# Designing a nanobody against a SUKH-3 immunity protein

The target is the SUKH-3 immunity protein of a toxin-antitoxin system from Actinomycetes.

Target sequence: MTVAITPRPLNSRERGVLQLVLSQEFPGAAELLAQIDLVEVYAQWGPESASVDVRVREGAPPSVVSGLVPVRSIVVDEAGSLFGEILLWVADGYLAAIEFAWYGDEPPRTLPEARMISTEVQADQ

Starting nanobody, numbered sequentially: QLQLVESGGGLVQAGGSMRLSCAASRNSFPRMMGWHRQAPGKQRELVAKILVSLARYADSVKGRFTISRDNTKNTVYLQMNSLKVEDTAVYYCAARDRGDYEYYWGQGTQVTVSS

The predicted pose of the binder on its target:
Amino acid sequence: MTVAITPRPLNSRERGVLQLVLSQEFPGAAELLAQIDLVEVYAQWGPESASVDVRVREGAPPSVVSGLVPVRSIVVDEAGSLFGEILLWVADGYLAAIEFAWYGDEPPRTLPEARMISTEVQADQ
Amino acid sequence: QLQLVESGGGLVQAGGSMRLSCAASRNSFPRMMGWHRQAPGKQRELVAKILVSLARYADSVKGRFTISRDNTKNTVYLQMNSLKVEDTAVYYCAARDRGDYEYYWGQGTQVTVSS
């Protein structure tokens, strides 16, 4: 259930996640990375959800990425237990959402620190 | 709103194999998909679930069952090998849409394992 919020810039966790994932080598990564400073967060995917809708202000070139950023982003805890996945969504060449997909019964309230995320660029994407 | 269309199931000998499929009916990408089962006189229990690419299994099926999904078809599969009589149950596909706490359920398909 999407909940509108007063638009705000990325917080430090959101920025760290985007920096980590978008620094990987895939077609269109550089354009998405350049969008980070123009991102506004304007909605959450439910009460207390760490997943958010974003938009990119004018002035950035679009990326060739369509849909899901092709970087598998696995979140583990300190014990190495699988906790969830990070999905970055692109619409019309612009960052559109940051999703923390979760395993448990409750949605996560914060994004993980970047050090908790293991990334792998997907072939054929 | 999310519709789940199950296929597979039926009668199989112990030690045999069977594959279940479940397709989401809309052009959606449910974040969690999985299978639960209910044997006669028992409560429904988790068999396996998969978050995008991360799978987990009930202890009773580890090493015998494999869950996978094809995200281009919005379809989840359950490969069941080395089937035992105690695997006999109605198997239900389940999916959780993004941002939701609650699951959507299929109608169920009977799996019967004979000795």

All structures and outcomes here are computed predictions, untested by experiment.

## Step 1: R56N and R96K

Q: What do R56N in CDR2 and R96K in CDR3 do?

A: Predicted binding is weaker, so the start remains the running best. Binder R56 hydrogen-bonds to the target backbone at L82, and R96 does so at W102 and G104. The shorter replacements may not reproduce these bonds, although the variant cannot be placed reliably.

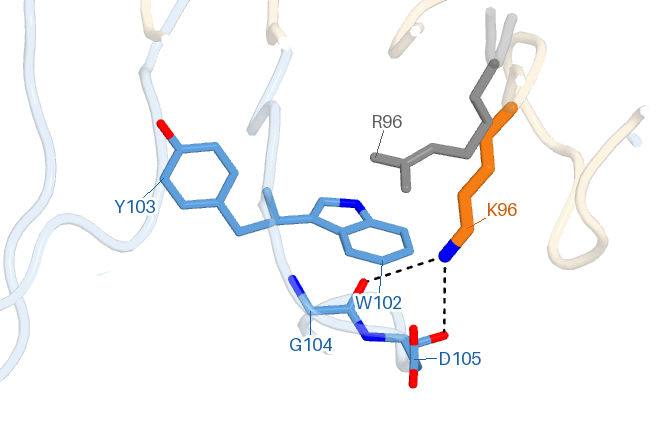
R96K near target W102 and G104, with the old side chain gray, the new one orange and target residues blue. Each close-up shows one of several predicted models, with close polar atoms joined by dashes; the description keeps to bonds found in a majority of the models.

## Step 2: A55V and R98V

Q: How do two valines, A55V and R98V, fare?

A: They come out far behind in the prediction, with no dependable binding position. Binder A55 makes a backbone hydrogen bond to target Y103, and R98 rests against target W45. A branched side chain may fit poorly at either site.

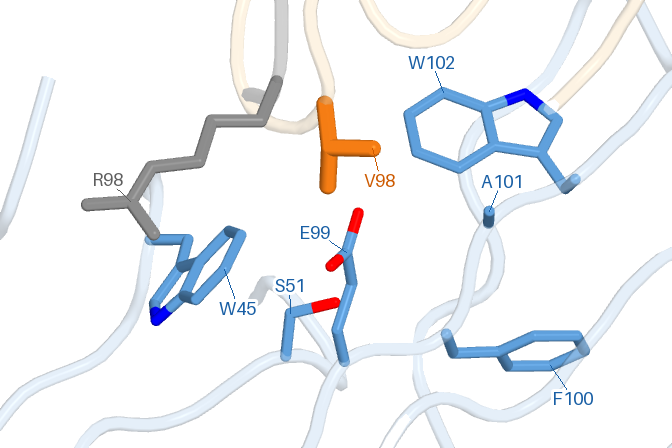
R98V near target W45, E99 and W102.

## Step 3: R31K and S53G

Q: What follows from R31K in CDR1 and S53G in CDR2?

A: Predicted affinity is much lower, and the docking is uncertain. Binder R31 forms a salt bridge with target E99, while S53 hydrogen-bonds to target E85. Lysine keeps the charge but changes its geometry, and glycine removes a hydroxyl; either could matter.

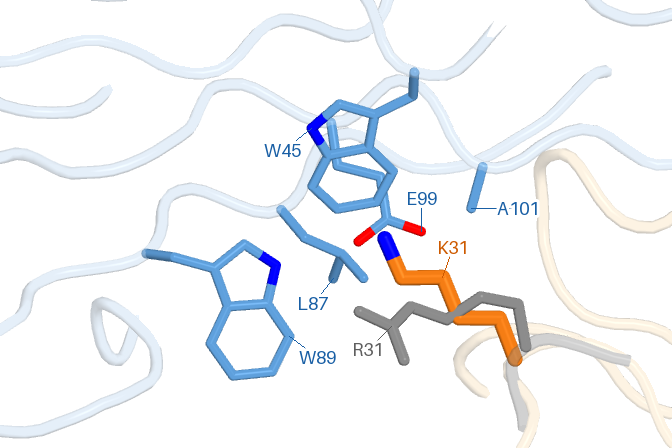
R31K, overlaid on the earlier design's pose, near target W89, E99 and A101.

## Step 4: L54I and R98A

Q: What is the effect of L54I with R98A?

A: Predicted binding is about the same, and neither is kept. Binder I54 retains leucine's hydrophobic contacts with target I74, L82 and Y103, but loses the G84 contact and the backbone bond to E85. Binder A98 only grazes target W45, suggesting that a long side chain is dispensable there.

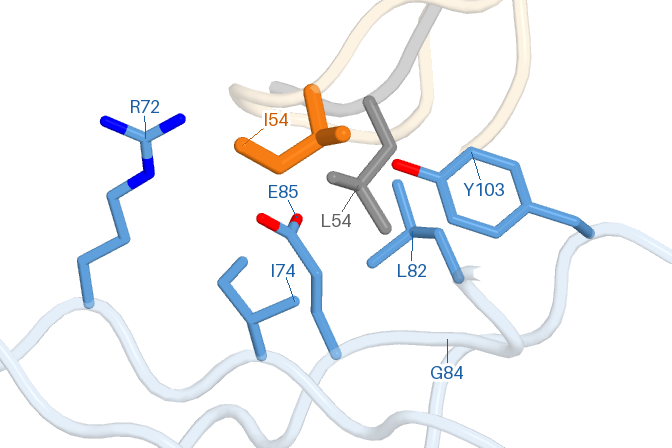
L54I near target I74, L82, E85 and Y103.

## Step 5: F29W and L51F

Q: How does the binder respond to F29W and L51F?

A: Predicted binding is much weaker, and no trustworthy complex emerges. Binder F29 lies against target W89, while L51 nestles among target G84, A101, W102 and Y103. Both replacements add bulk, so crowding is a plausible cause.

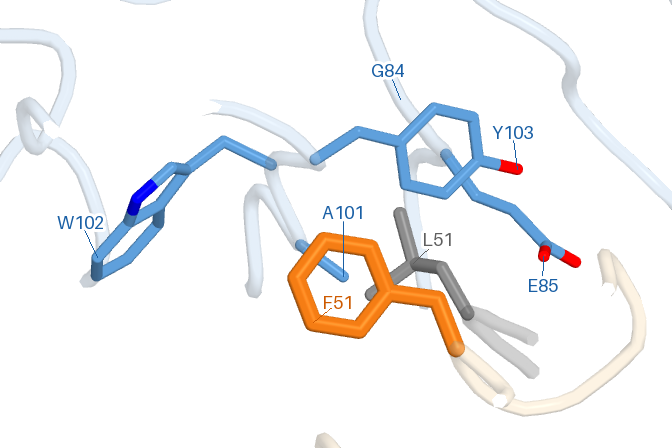
L51F near target G84, A101, W102 and Y103.

## Step 6: A55P and R98A

Q: What happens when A55P accompanies R98A?

A: The pair comes out roughly level in the prediction and is set aside. Binder P55 loses alanine's backbone bond to target Y103, while A98 still reaches target W45. That bond appears expendable, perhaps because proline's rigidity compensates.

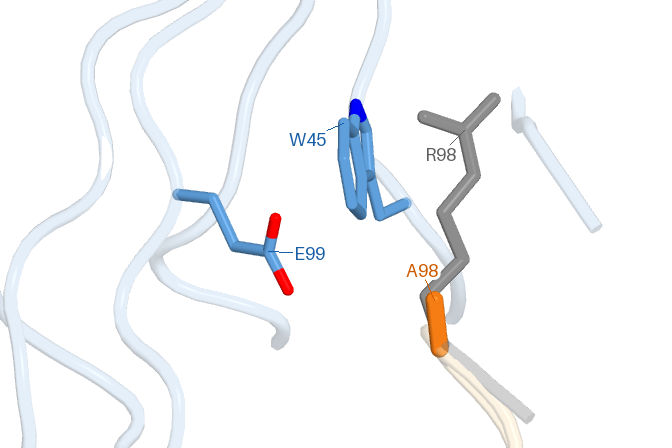
R98A near target W45 and E99.

## Step 7: S53K and A55V

Q: Where do S53K and A55V leave the design?

A: It falls behind in the prediction, and its placement is unclear. Lysine is much longer than the binder serine that bonds to target E85, and valine may crowd the loop beside target Y103. A55V has now appeared in two losing pairs, but never alone.

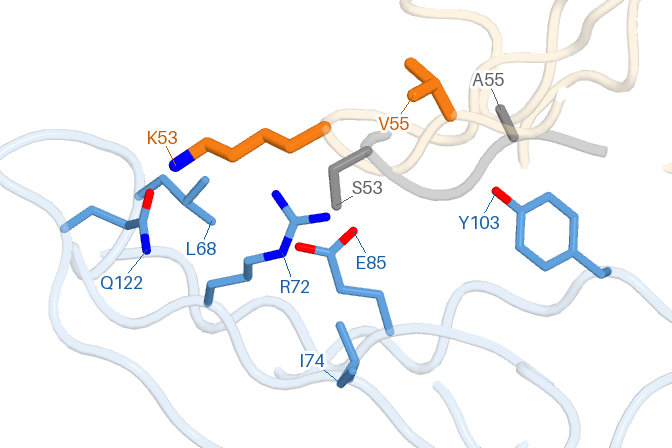
S53K and A55V near target R72, E85 and Y103.

## Step 8: F29G and R98P

Q: What comes of F29G with R98P?

A: Predicted affinity is far lower, with no reliable contacts to inspect. Glycine removes the ring that meets target W89, and proline constrains CDR3 beside target W45. Since alanine is tolerated at binder position 98, losing arginine alone is an unlikely explanation.

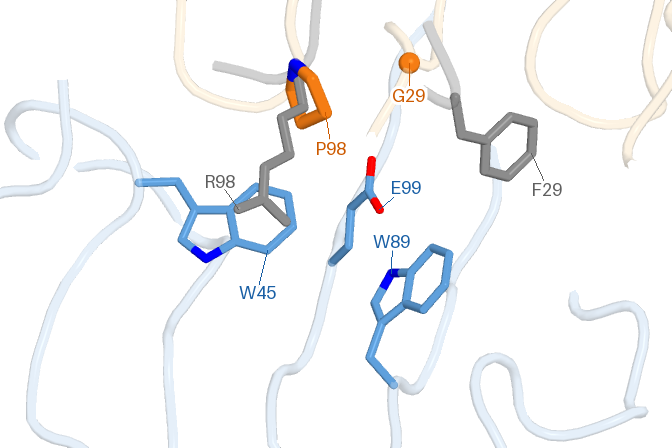
R98P and F29G near target W45, W89 and E99.

## Step 9: L54F, R56M and G99V

Q: How do L54F, R56M and G99V perform together?

A: Predicted affinity is essentially unchanged, so none is adopted. Binder F54 keeps its backbone bonds but packs against target L82 alone. M56 stays against target Y103, though methionine cannot donate arginine's hydrogen bond to L82. Binder V99 gains packing with target W45, possibly offsetting these losses.

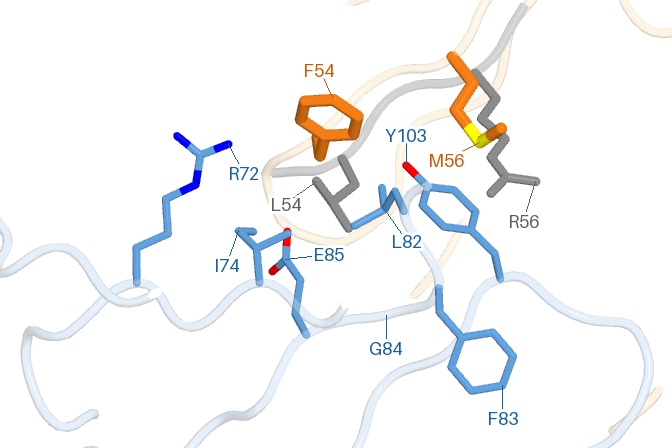
L54F and R56M near target I74, L82 and Y103.

## Step 10: R96Y and G99Y

Q: What do two CDR3 tyrosines, R96Y and G99Y, do?

A: The variant lands far behind in the prediction, without a convincing docked structure. Tyrosine is unlikely to copy binder R96's hydrogen bonds to the backbone of target W102 and G104. A ring replacing G99 may also crowd target W45 and W102.

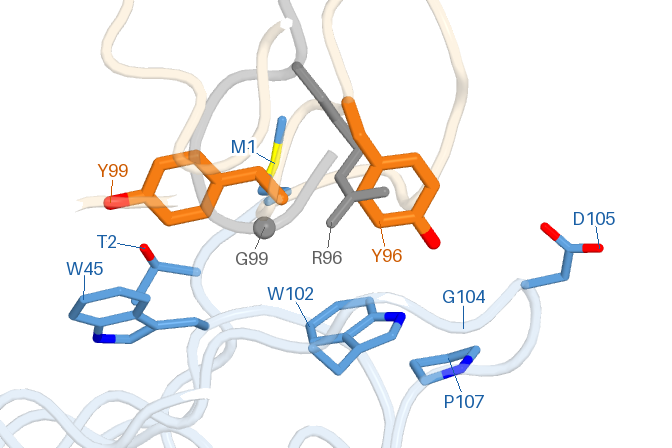
R96Y and G99Y near target W45, W102 and G104.

## Step 11: D97L and Y101S

Q: What results from D97L and Y101S in CDR3?

A: Predicted binding is stronger, and this becomes the running best. Binder position 97 has no stable target contact before or after. S101 gives up tyrosine's packing against target P107 and only brushes W102 and D105. Binder V52 and L54 also lose packing against target E85. These contacts do not explain the gain.

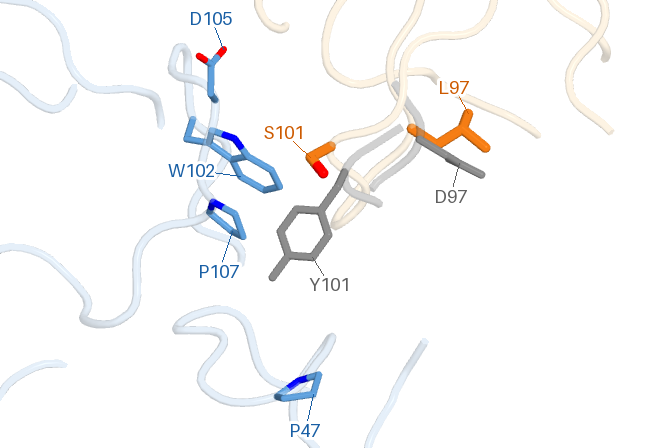
Y101S and D97L with target W102, D105 and P107.

## Step 12: K49W, L51A and S53H

Q: How do K49W, L51A and S53H in CDR2 compare with the running best?

A: Predicted binding is far weaker, and the arrangement is unresolved. In the running best, binder K49 leans on target Y103, L51 fills the site by target A101, and S53 bonds to target R72 and E85. Alanine may leave a cavity, while the two new rings may obstruct the fit.

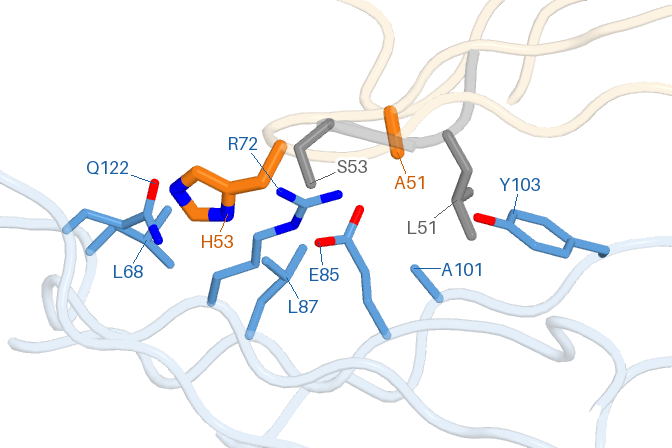
L51A and S53H near target R72, E85, A101 and Y103.

## Step 13: F29G and G99D

Q: What happens with F29G and G99D?

A: Predicted affinity is lower, and both are dropped. Binder G29 loses the contact with target W89. D99 hydrogen-bonds to the backbone of target M1 and meets W45, while binder R31 and V52 gain packing against target A101 and E85, respectively. The lost ring, or the cost of partly burying a charge, may outweigh these additions.

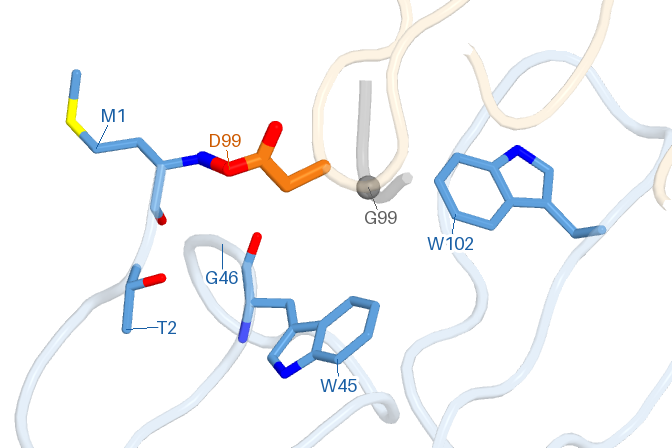
G99D near target M1, W45 and W102.

## Step 14: M32L and D100S

Q: What is the effect of M32L in CDR1 and D100S in CDR3?

A: The pair comes out ahead in the prediction and joins the running best. Binder L32 only skims target Y103, where methionine packs more fully. S100, like the aspartate before it, hardly reaches target W102. Removing a charge might help, but the contacts offer no clear reason.

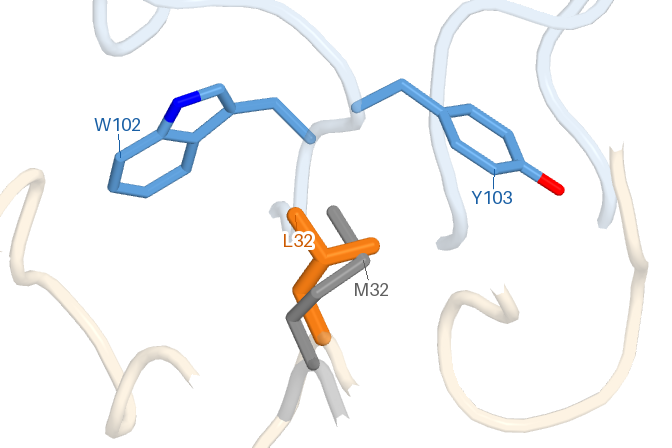
M32L near target W102 and Y103.

## Step 15: F29G, A55P and R56K

Q: How does the combination of F29G, A55P and R56K fare?

A: Predicted affinity is higher, and all three carry forward. Binder K56 preserves arginine's hydrogen bond to the backbone of target L82 and its packing against Y103. P55 lightly touches target L82, G29 loses target W89, and binder S53 loses its bonds to target E85. Proline may steady CDR2, but no single replacement can be credited.

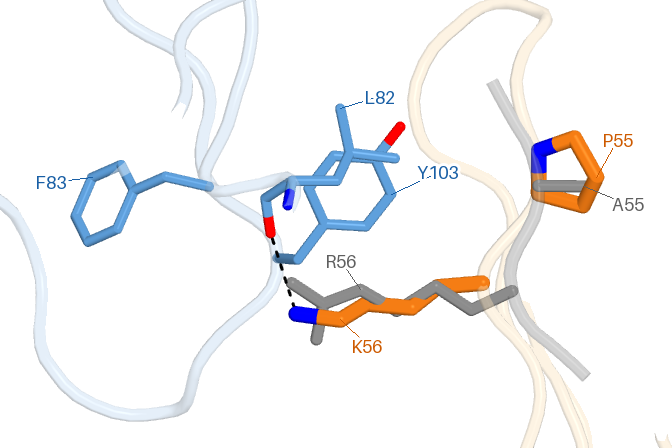
R56K and A55P near target L82, F83 and Y103.

## Step 16: R31Y and K56E

Q: What follows from R31Y and K56E?

A: Predicted binding is much weaker, with no credible placement, so the running best stands. Tyrosine cannot form binder R31's salt bridge with target E99, and glutamate cannot donate K56's hydrogen bond to target L82. Either loss could contribute.

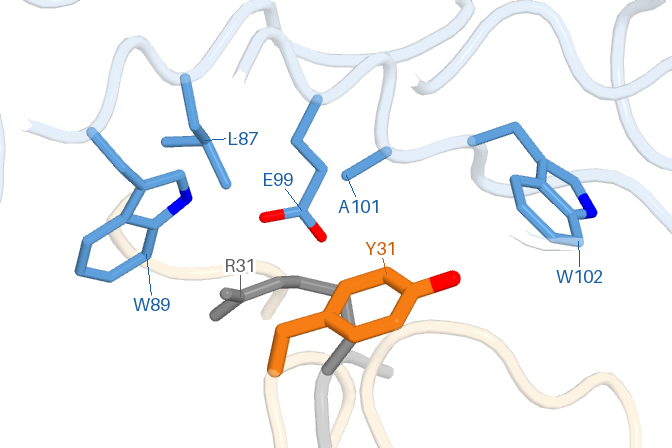
R31Y near target W89, E99 and A101.

## The final design

The overall best comes from step 15 and carries F29G, M32L, A55P, R56K, D97L, D100S and Y101S. It comes out far ahead of the start in the prediction, with a confidently modelled interface.

Final sequence: QLQLVESGGGLVQAGGSMRLSCAASRNSGPRLMGWHRQAPGKQRELVAKILVSLPKYADSVKGRFTISRDNTKNTVYLQMNSLKVEDTAVYYCAARLRGSSEYYWGQGTQVTVSS

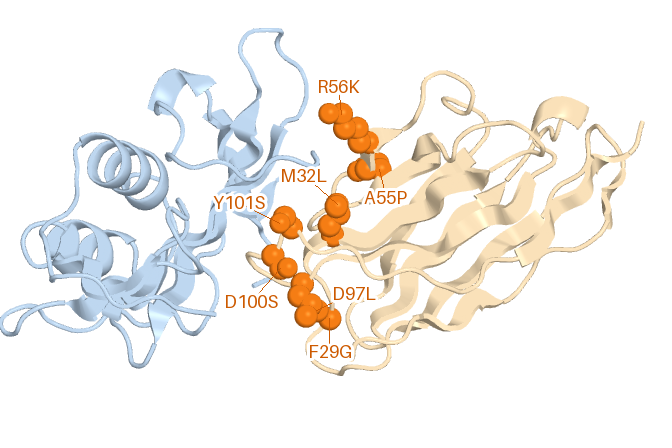
The final complex, with the target pale blue, the binder pale orange and side chains that differ from the start as orange spheres.

## What this target wants from a binder

The predictions favor a hydrophobic CDR2 core: binder L51 against target A101, W102 and Y103, V52 against target L87, and L54 against target I74 and L82. Position 54 also appears to accept isoleucine or phenylalanine.

Around that core, they favor positive side chains and hydrogen-bond donors. Binder R31 pairs with target E99, while K49, K56 and R96 reach the target backbone at Y103, L82 and W102/G104, respectively. The small, polar S53 bonds to target R72, and the binder's own Y103 bonds to target D105. Binder R98 meets target W45 and E99, although alanine is tolerated there in the starting design.

The predictions disfavor variants that replace binder R31, S53 or R96, resize L51, or put valine at 55 or glutamate at 56. Each of these replacements comes with others, so the individual cautions remain inferences.